# Side-chain replacements in a minibinder against a Nitrososphaera putative cyclase/dehydrase

The starting design was a 68-residue minibinder with three helices, set against a putative cyclase/dehydrase from Nitrososphaera mainly through its third helix.

Target sequence: MRRFSHAFAVDAPIDRVWAFYTDIGHLEIITPPEMGLKVVRCTTGRQLAEGTEVWLEGNLVVKSRWHSRITRLQPYVYVDEMLEGRFRVWKHTHSFEKAGSGTKVIDEIEYELQYGPLGKMLEGYAEKQLAKIFAHRKDATIKALR

Starting design: MLSFDELMDKFNRLESRKDKRKVFQDYLNEVDAFLAEMKRKGGPDYVALRKVVLRELRETRRELFGEN

Folding the sequences together gives this model.
Amino acid sequence: MRRFSHAFAVDAPIDRVWAFYTDIGHLEIITPPEMGLKVVRCTTGRQLAEGTEVWLEGNLVVKSRWHSRITRLQPYVYVDEMLEGRFRVWKHTHSFEKAGSGTKVIDEIEYELQYGPLGKMLEGYAEKQLAKIFAHRKDATIKALR
Amino acid sequence: MLSFDELMDKFNRLESRKDKRKVFQDYLNEVDAFLAEMKRKGGPDYVALRKVVLRELRETRRELFGEN
Repeated sequence: MRRFSHAFAVDAPIDRVWAFYTDIGHLEIITPPEMGLKVVRCTTGRQLAEGTEVWLEGNLVVKSRWHSRITRLQPYVYVDEMLEGRFRVWKHTHSFEKAGSGTKVIDEIEYELQYGPLGKMLEGYAEKQLAKIFAHRKDATIKALR
Repeated sequence: MLSFDELMDKFNRLESRKDKRKVFQDYLNEVDAFLAEMKRKGGPDYVALRKVVLRELRETRRELFGEN
């Protein structure tokens, strides 16, 4: 099992940042275009809630589809977990904290690829992809919330 | 199969270029054997996954030896 963490600050009030991230319509904006991320279905429309299920398509390691659930959502934390996909484990905790007049955005991911021994080989590649995603996400969030 | 970090640890403990190349060759053989088994078992991911694996191995070779 591998862990990935990323954090950044944005100059916007926490309630504004929370509303931005819990609106699934913003997911494609904050994801690098080269992933080709598409929200195929979301059971609660645009607004995420505890128990929301989402079907996604994209290219994190290989181009694939996956099915996830929001297993926890209360301000200012939410968690998504993969139910079906190319990760045997995927638990992504999104946390938000006040930081002066702005907000600290914190992402923590526990993950494990399915592919047996090749999954272990590809963990470094997966980590590189996650680093690119969160570098983009930082820049896109700051731009969107200016 | 070794992770990349475990491969680098083993690689960096060696002093001889010949020994370093043998460690990498053994790793390639292990990967090739696993890819062959994965192909035999089938599945829609084999083609895409093989492309990623081979690209990562070419980059690793370049990083370790300065070669393509």

Along that helix, the binder's Ala48, Leu49, Val52, Val53 and Leu57 covered a largely hydrophobic patch formed by the target's Val62, Tyr115, Met121, Leu122 and Tyr125. Salt bridges lay at either end, from binder Asp45 to target Arg86 and from binder Glu56 and Glu59 to target Lys128. The second helix and the binder's N-terminal end met the target's Pro117, Leu118, Lys120 and Met121. All structures and outcomes described here are computed predictions, untested by experiment.

1. The first design carried F34Q, in the second helix, where the phenylalanine had rested against target Pro117 and Leu118. The modelled interaction got stronger, and this design became the template, the best so far and the basis for further replacements. Gln34 kept both contacts, while binder Met1 lost touch with target Leu118. A polar side chain may have suited a partly exposed position, though the contacts alone did not explain the gain.

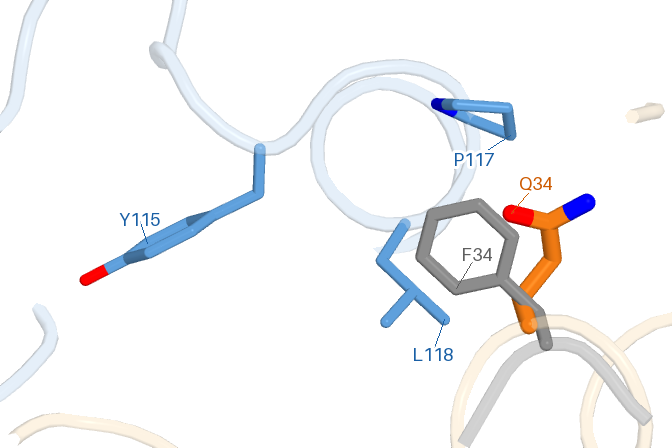
F34Q is shown with target Tyr115, Pro117 and Leu118, the old side chain in gray, the new one in orange and the target's residues in blue. These views use one predicted model apiece and draw its polar contacts as dashes; the text counts only contacts that most of the models share.

2. Leu49, in the binder's third helix, sat among target Val62, Tyr115 and Leu122, and L49W put tryptophan in its place. The modelled interaction became far weaker, so the template stayed as it was. No reliable pose emerged from which to read contacts. The likely difficulty was size, since a rigid indole needs much more room than leucine.

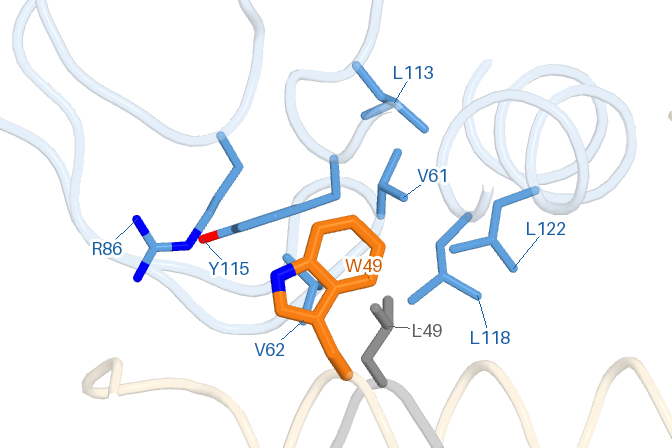
L49W is shown among target Val61, Val62, Arg86, Leu113, Tyr115, Leu118 and Leu122.

3. D45L/V53L changed two residues of the third helix. Asp45 had made a salt bridge to target Arg86 and a hydrogen bond to Tyr115, and Val53 had touched target Met121 and Leu122. The pair greatly weakened the modelled interaction and was dropped. The binder could not be placed with confidence. Leucine could supply neither of the aspartate's polar bonds, and extra bulk at position 53 may have crowded the target helix, so either replacement could have been responsible.

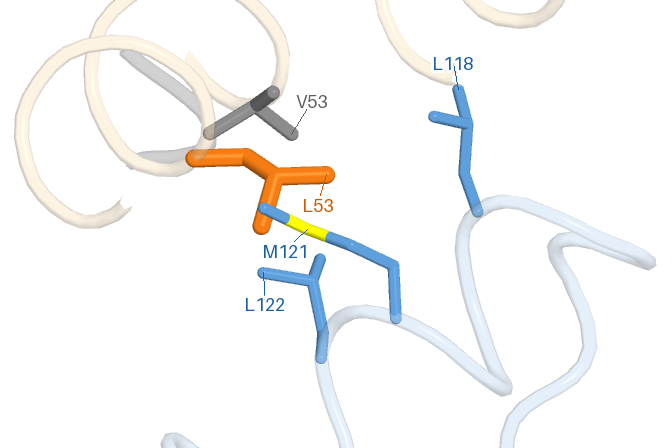
V53L is laid onto the earlier design's pose, beside target Leu118, Met121 and Leu122.

4. In S3Y/Y27F, the replaced residues were a serine in the N-terminal loop, lying against target Lys120, and a second-helix tyrosine that grazed target Met121. The result was a much weaker modelled interaction, and the template was retained. The prediction gave no dependable arrangement of the two proteins. A ring at position 3 may have been too large, or the hydroxyl of Tyr27 may have mattered; this design could not separate the two.

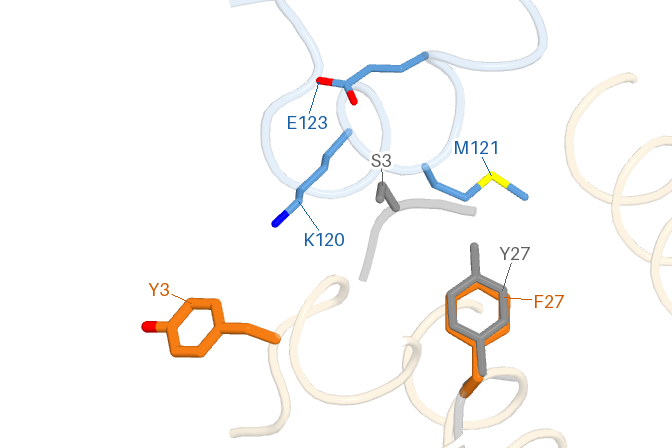
S3Y/Y27F is overlaid on the earlier design's pose, with target Lys120, Met121 and Glu123.

5. D45Y/L49V replaced the aspartate bonded to target Arg86 and Tyr115 and the leucine that met target Val62, Tyr115 and Leu122. The modelled interaction weakened sharply, and neither replacement was kept. The pose was too uncertain to show new contacts. Tyrosine lacks the charge to pair with arginine and valine has less reach than leucine, so both the polar and the hydrophobic contacts plausibly suffered.

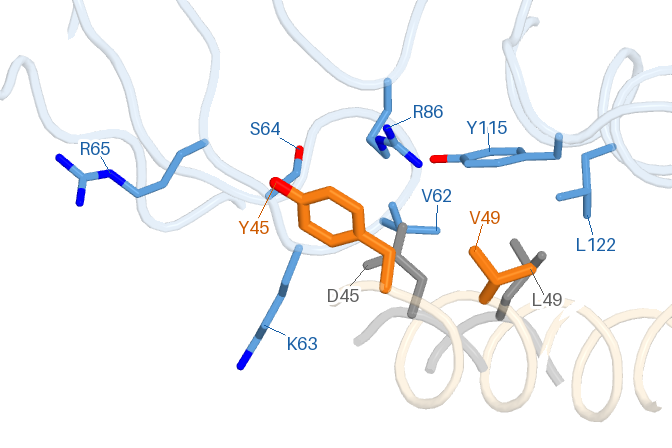
D45Y/L49V appears with target Val62, Lys63, Ser64, Arg65, Arg86, Tyr115 and Leu122.

6. L49M offered a side chain of similar volume to the space that leucine had filled between target Val62, Tyr115 and Leu122. This made the modelled interaction weaker, and Leu49 stayed. Met49 reached Tyr115 and Leu122 but missed Val62, although binder Val52 gained a contact with target Leu122. Taken with the tryptophan result, this suggested a site fitted to leucine's branched shape as well as its size.

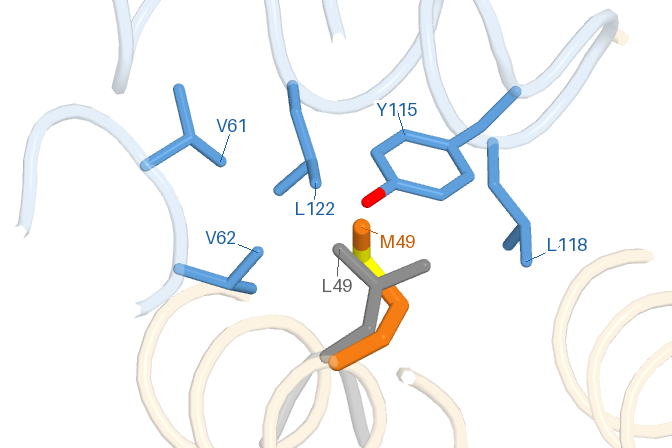
L49M is shown with target Val61, Val62, Tyr115, Leu118 and Leu122.

7. D45N/E59Y removed a negative charge from each end of the third helix's contact face, where Asp45 had paired with target Arg86 and Glu59 with target Lys128. The modelled interaction was far weaker, leaving the template unchanged. Asn45 touched only target Val62, Tyr59 scarcely reached Lys128, and binder Leu49 lost target Leu122, among other shifts. Because asparagine nearly matches aspartate in shape, its loss of Arg86 and Tyr115 pointed to a role for the charge, though E59Y may have shared the cost.

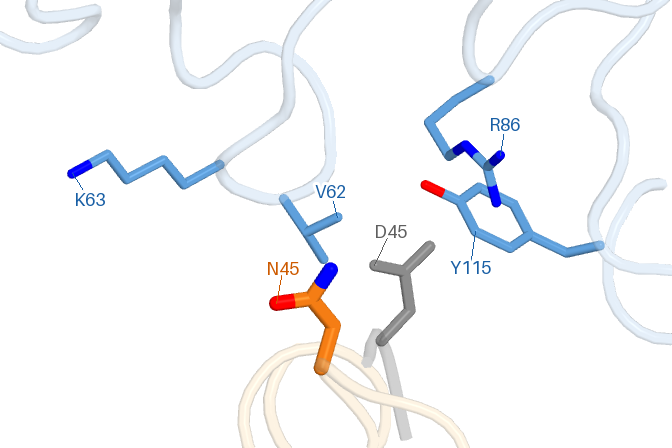
D45N is drawn beside target Val62, Lys63, Arg86 and Tyr115.

8. L2K/R55K introduced two lysines. Leu2, in the N-terminal loop, had brushed target Lys120 and Met121, while Arg55 in the third helix had hydrogen-bonded to target Tyr125. A weaker modelled interaction followed, and the design was set aside. Lys2 only skimmed Met121, Lys55 found no lasting partner, and the salt bridge from binder Glu6 to Lys120 disappeared. The missing polar bonds were a likely cause, perhaps compounded by a new positive charge near the target's lysine.

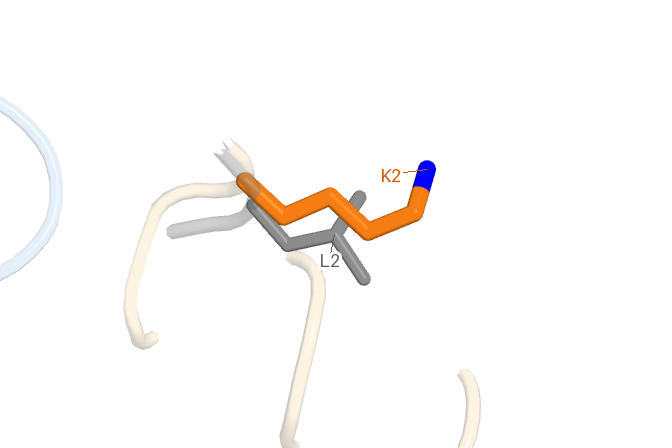
L2K is shown alone, with no target residue near enough to be drawn.

9. R55W exchanged the same arginine, and its hydrogen bond to target Tyr125, for an aromatic side chain. The modelled interaction got weaker, so the template kept Arg55. Trp55 did lie against Tyr125, and binder Met1 and Met38 gained contacts with target Leu118, but binder Glu59 lost its salt bridge to target Lys128. The added packing apparently did not repay the two polar bonds.

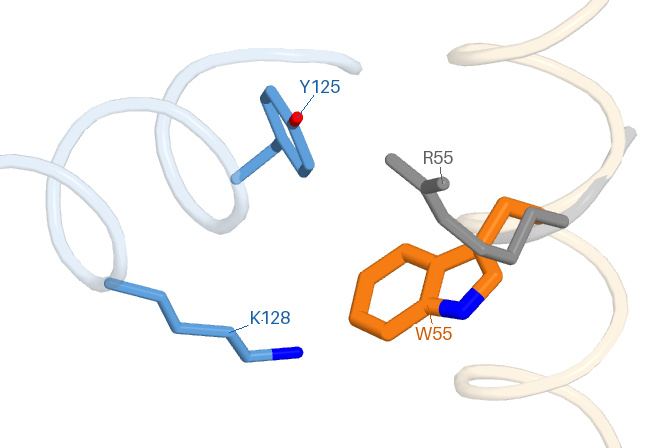
R55W is seen with target Tyr125 and Lys128.

10. G43H/E56V altered a loop glycine with no regular target contact and a third-helix glutamate that had leaned on target Tyr125 and paired with Lys128. Together they strengthened the modelled interaction, and the design became the template. His43 reached target Tyr115, Val56 met target Met121, Leu122 and Tyr125, and binder Val31 picked up Met121. Both salt bridges to Lys128 were gone, including that from binder Glu59. Better coverage of the hydrophobic patch probably outweighed them, although neither replacement could be credited alone.

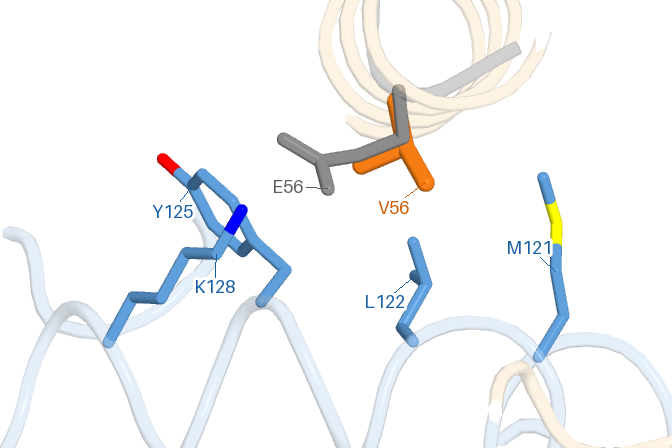
E56V is shown facing target Met121, Leu122, Tyr125 and Lys128.

11. Y27V shortened the second-helix tyrosine, which had made only glancing contact with target Met121. The modelled interaction weakened, and the replacement was not carried forward. Val27 had no consistent contact with the target, and the other contacts held. So small a change explained little, but the ring may have supported the binder's own fold, and valine is a relatively poor helix former.

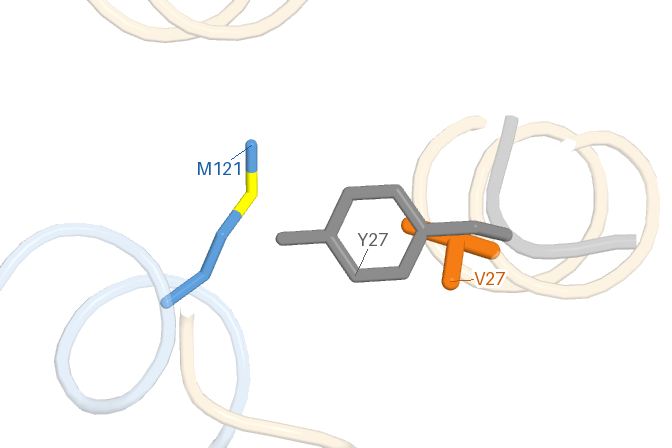
Y27V is drawn with target Met121.

12. M1S/L2I changed the binder's N-terminus. Met1 had touched target Pro117 and made a backbone hydrogen bond to Lys120, while Leu2 had just reached target Lys120 and Met121. The modelled interaction was about the same, and the template stood. Ser1 let go of the target, whereas Ile2 settled against Pro117, Leu118 and Met121. Binder Glu63 gained a salt bridge to target Lys128 as binder Glu6 lost its own to Lys120, so gains and losses seemed to cancel.

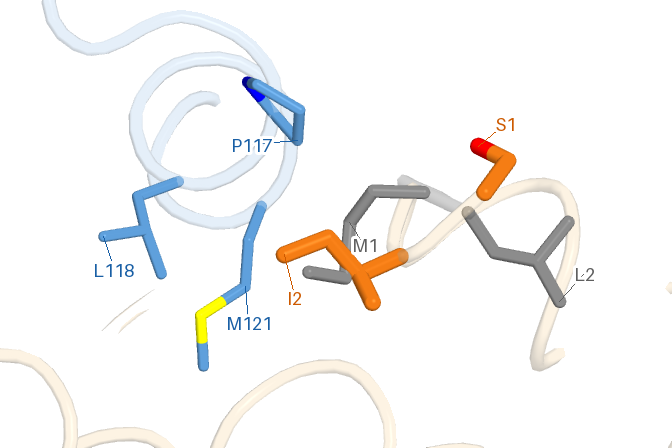
M1S/L2I appears beside target Pro117, Leu118 and Met121.

13. Y27L put leucine in place of the tyrosine at the fringe of target Met121. The modelled interaction came out weaker, and Tyr27 remained. Leu27 made no stable target contact, and the binder's N-terminal end loosened: Met1 left target Pro117, and Ser3 and Glu6 left target Lys120. Since leucine favors helices, helix propensity could not explain both aliphatic replacements. More likely, the tyrosine helped hold nearby parts of the binder in position.

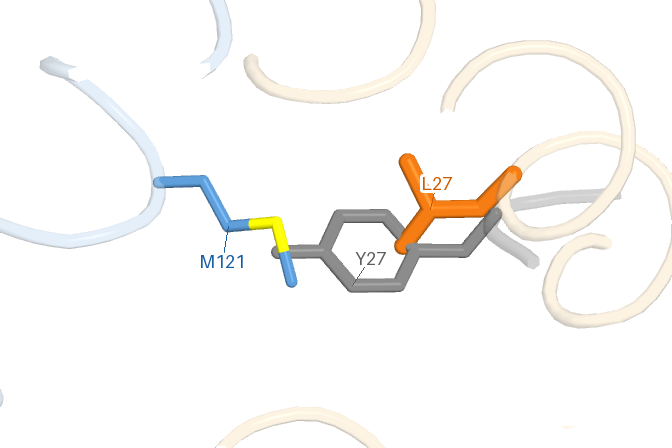
Y27L is shown with target Met121.

14. A48I enlarged a third-helix alanine that sat against Val62, in a loop of the target. The replacement weakened the modelled interaction and was discarded. Ile48 touched the same valine and gained no other partner. The contacts gave no clear reason, though a bulky, β-branched residue may have fitted poorly where a methyl group sufficed.

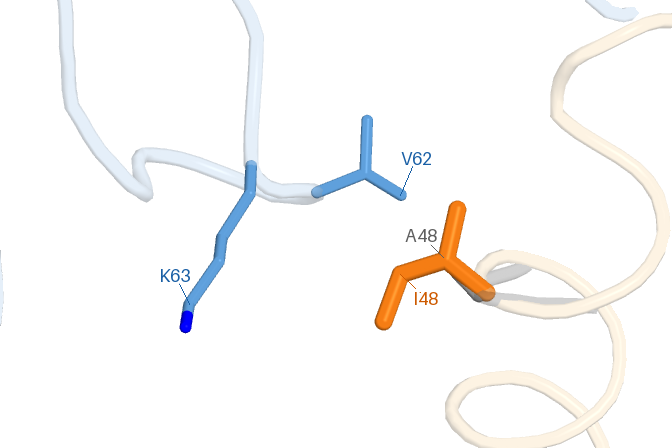
A48I is drawn next to target Val62 and Lys63.

15. L35V/V56L shortened a second-helix leucine resting on target Leu118 and lengthened the valine that met target Met121, Leu122 and Tyr125. The modelled interaction became weaker, so both original residues stayed. Val35 hardly reached Leu118, Leu56 kept only Tyr125, and binder Val53 lost Leu122, although binder Met1 and Met38 gained Leu118. Both replaced positions remained hydrophobic yet lost contact, which suggested that their exact shapes mattered.

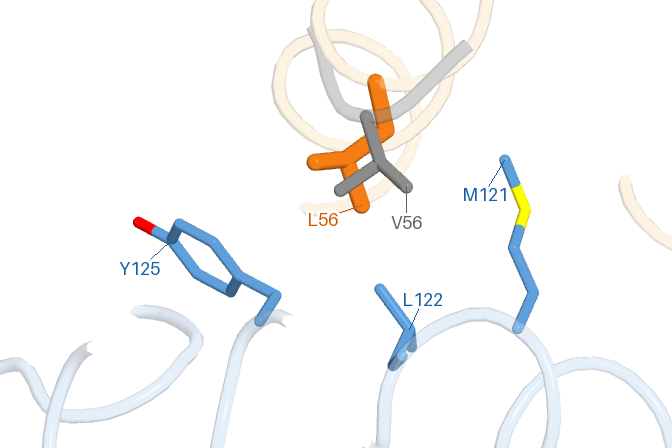
V56L is seen with target Met121, Leu122 and Tyr125.

16. F11I/R55M replaced a first-helix phenylalanine and the third-helix arginine, neither of which steadily touched the target in this template. The modelled interaction grew stronger, and the design took over as the template. Met55 lay against target Tyr125, while Ile11 stayed out of the interface. Binder Met1 gained target Leu118, binder Tyr27 took over from Val31 at target Met121, and binder Ser3 and Glu6 released target Lys120. The gain could have come from the methionine's packing, from adjustment within the binder around Ile11, or from both.

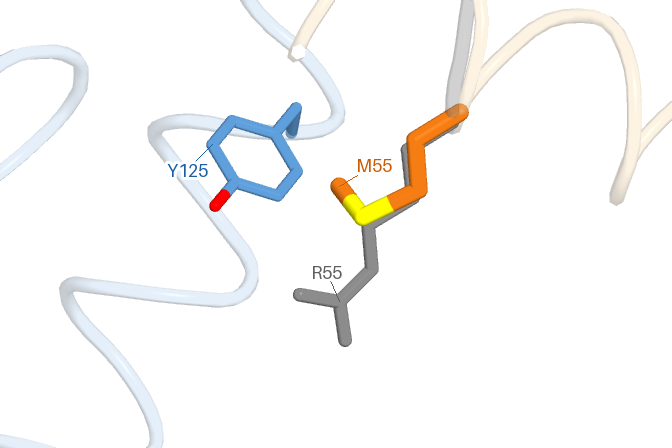
R55M is shown beside target Tyr125.

17. D5E added a methylene group to a first-helix aspartate that had formed a salt bridge with the target's Arg2. The modelled interaction was essentially unchanged, and the template kept Asp5. Glu5 made the same bridge, and binder Ser3 regained target Lys120. Either length of acidic side chain seemed able to reach the flexible arginine.

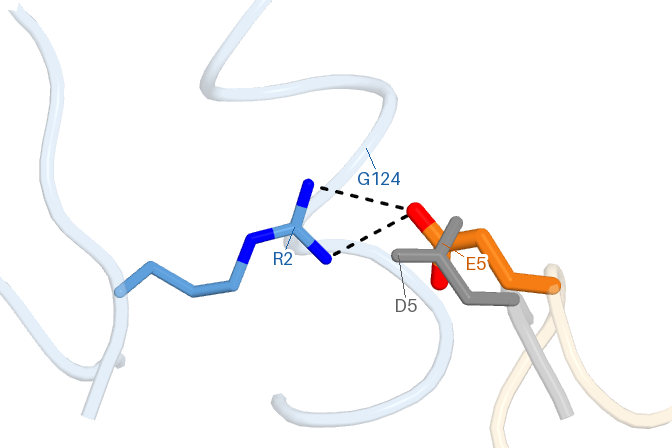
D5E appears with target Arg2 and Gly124.

18. F4I replaced a first-helix phenylalanine that had pressed against target Met121. This gave a stronger modelled interaction and a new template. Ile4 kept Met121, binder Val31 returned to it, and binder Ser3 and Glu6 re-engaged target Lys120, while binder Asp5 lost its bridge to target Arg2. The smaller side chain may have let the binder seat more closely against the target helix.

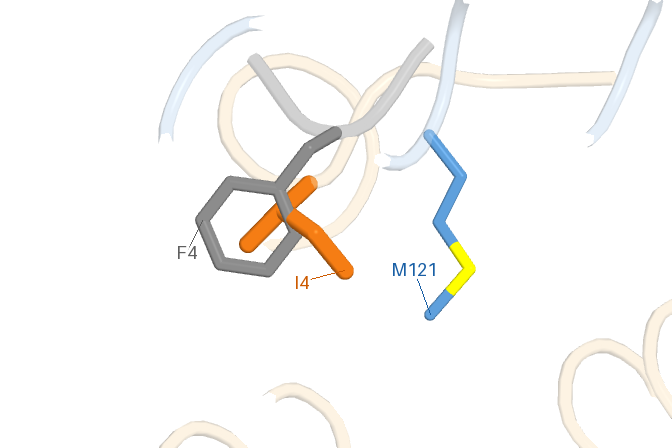
F4I is drawn against target Met121.

19. A33P/M55A changed a second-helix alanine with no persistent target contact and the methionine lying on target Tyr125. The modelled interaction stayed about level, and the template was retained. Neither new residue held a contact with the target. Proline usually disturbs a helix, and the contacts did not explain why it was tolerated. Unless the two effects offset each other, the packing of Met55 probably contributed little.

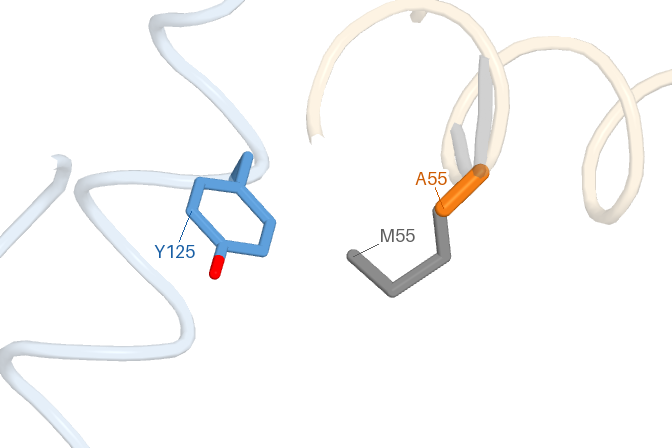
M55A is shown with target Tyr125.

The best overall was design 18, which carried F4I/F11I/F34Q/G43H/R55M/E56V. Its modelled interaction was far stronger than that of the starting design, and its interface was predicted with confidence.

Final design: MLSIDELMDKINRLESRKDKRKVFQDYLNEVDAQLAEMKRKGHPDYVALRKVVLMVLRETRRELFGEN

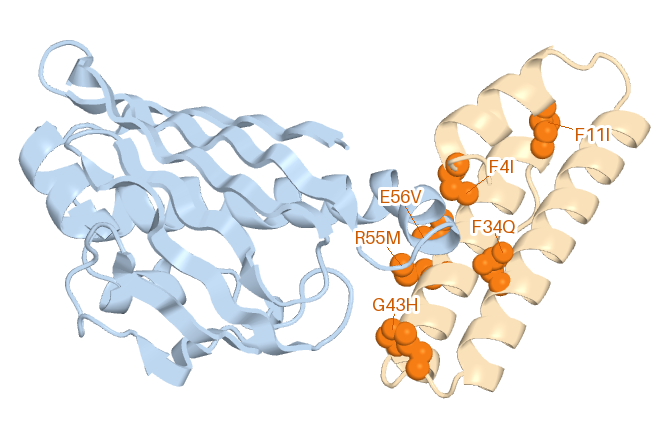
The whole final complex is shown with the target in pale blue, the binder in pale orange and the side chains that differ from the start as orange spheres.

The predictions favored a binder that covered the target's Leu118, Met121, Leu122 and Tyr125 with closely fitted aliphatic side chains. The binder's Leu49, Val52, Val53, Val56 and Leu57 carried this surface, supported by Ile4, Val31 and Leu35. Position 49 did best with leucine, position 48 with alanine against target Val62, and position 4 with isoleucine over phenylalanine. Valine was favored at 56, although it was only compared in paired replacements.

Around that core, the favored designs kept Asp45 bonded to target Arg86 and Tyr115, with binder Met38 and His43 also against Tyr115. They had polar Gln34 beside target Pro117 and Leu118, and retained Tyr27 despite its light contact. Salt bridges to target Lys128 and Arg2 appeared dispensable when other contacts improved, and position 55 seemed tolerant in the final setting.

The changes to avoid, according to the predictions, were added bulk at binder positions 48 and 49, aliphatic residues at 27, and probably any loss of the negative charge at 45, since every design lacking it had a far weaker modelled interaction, though each also carried a second replacement.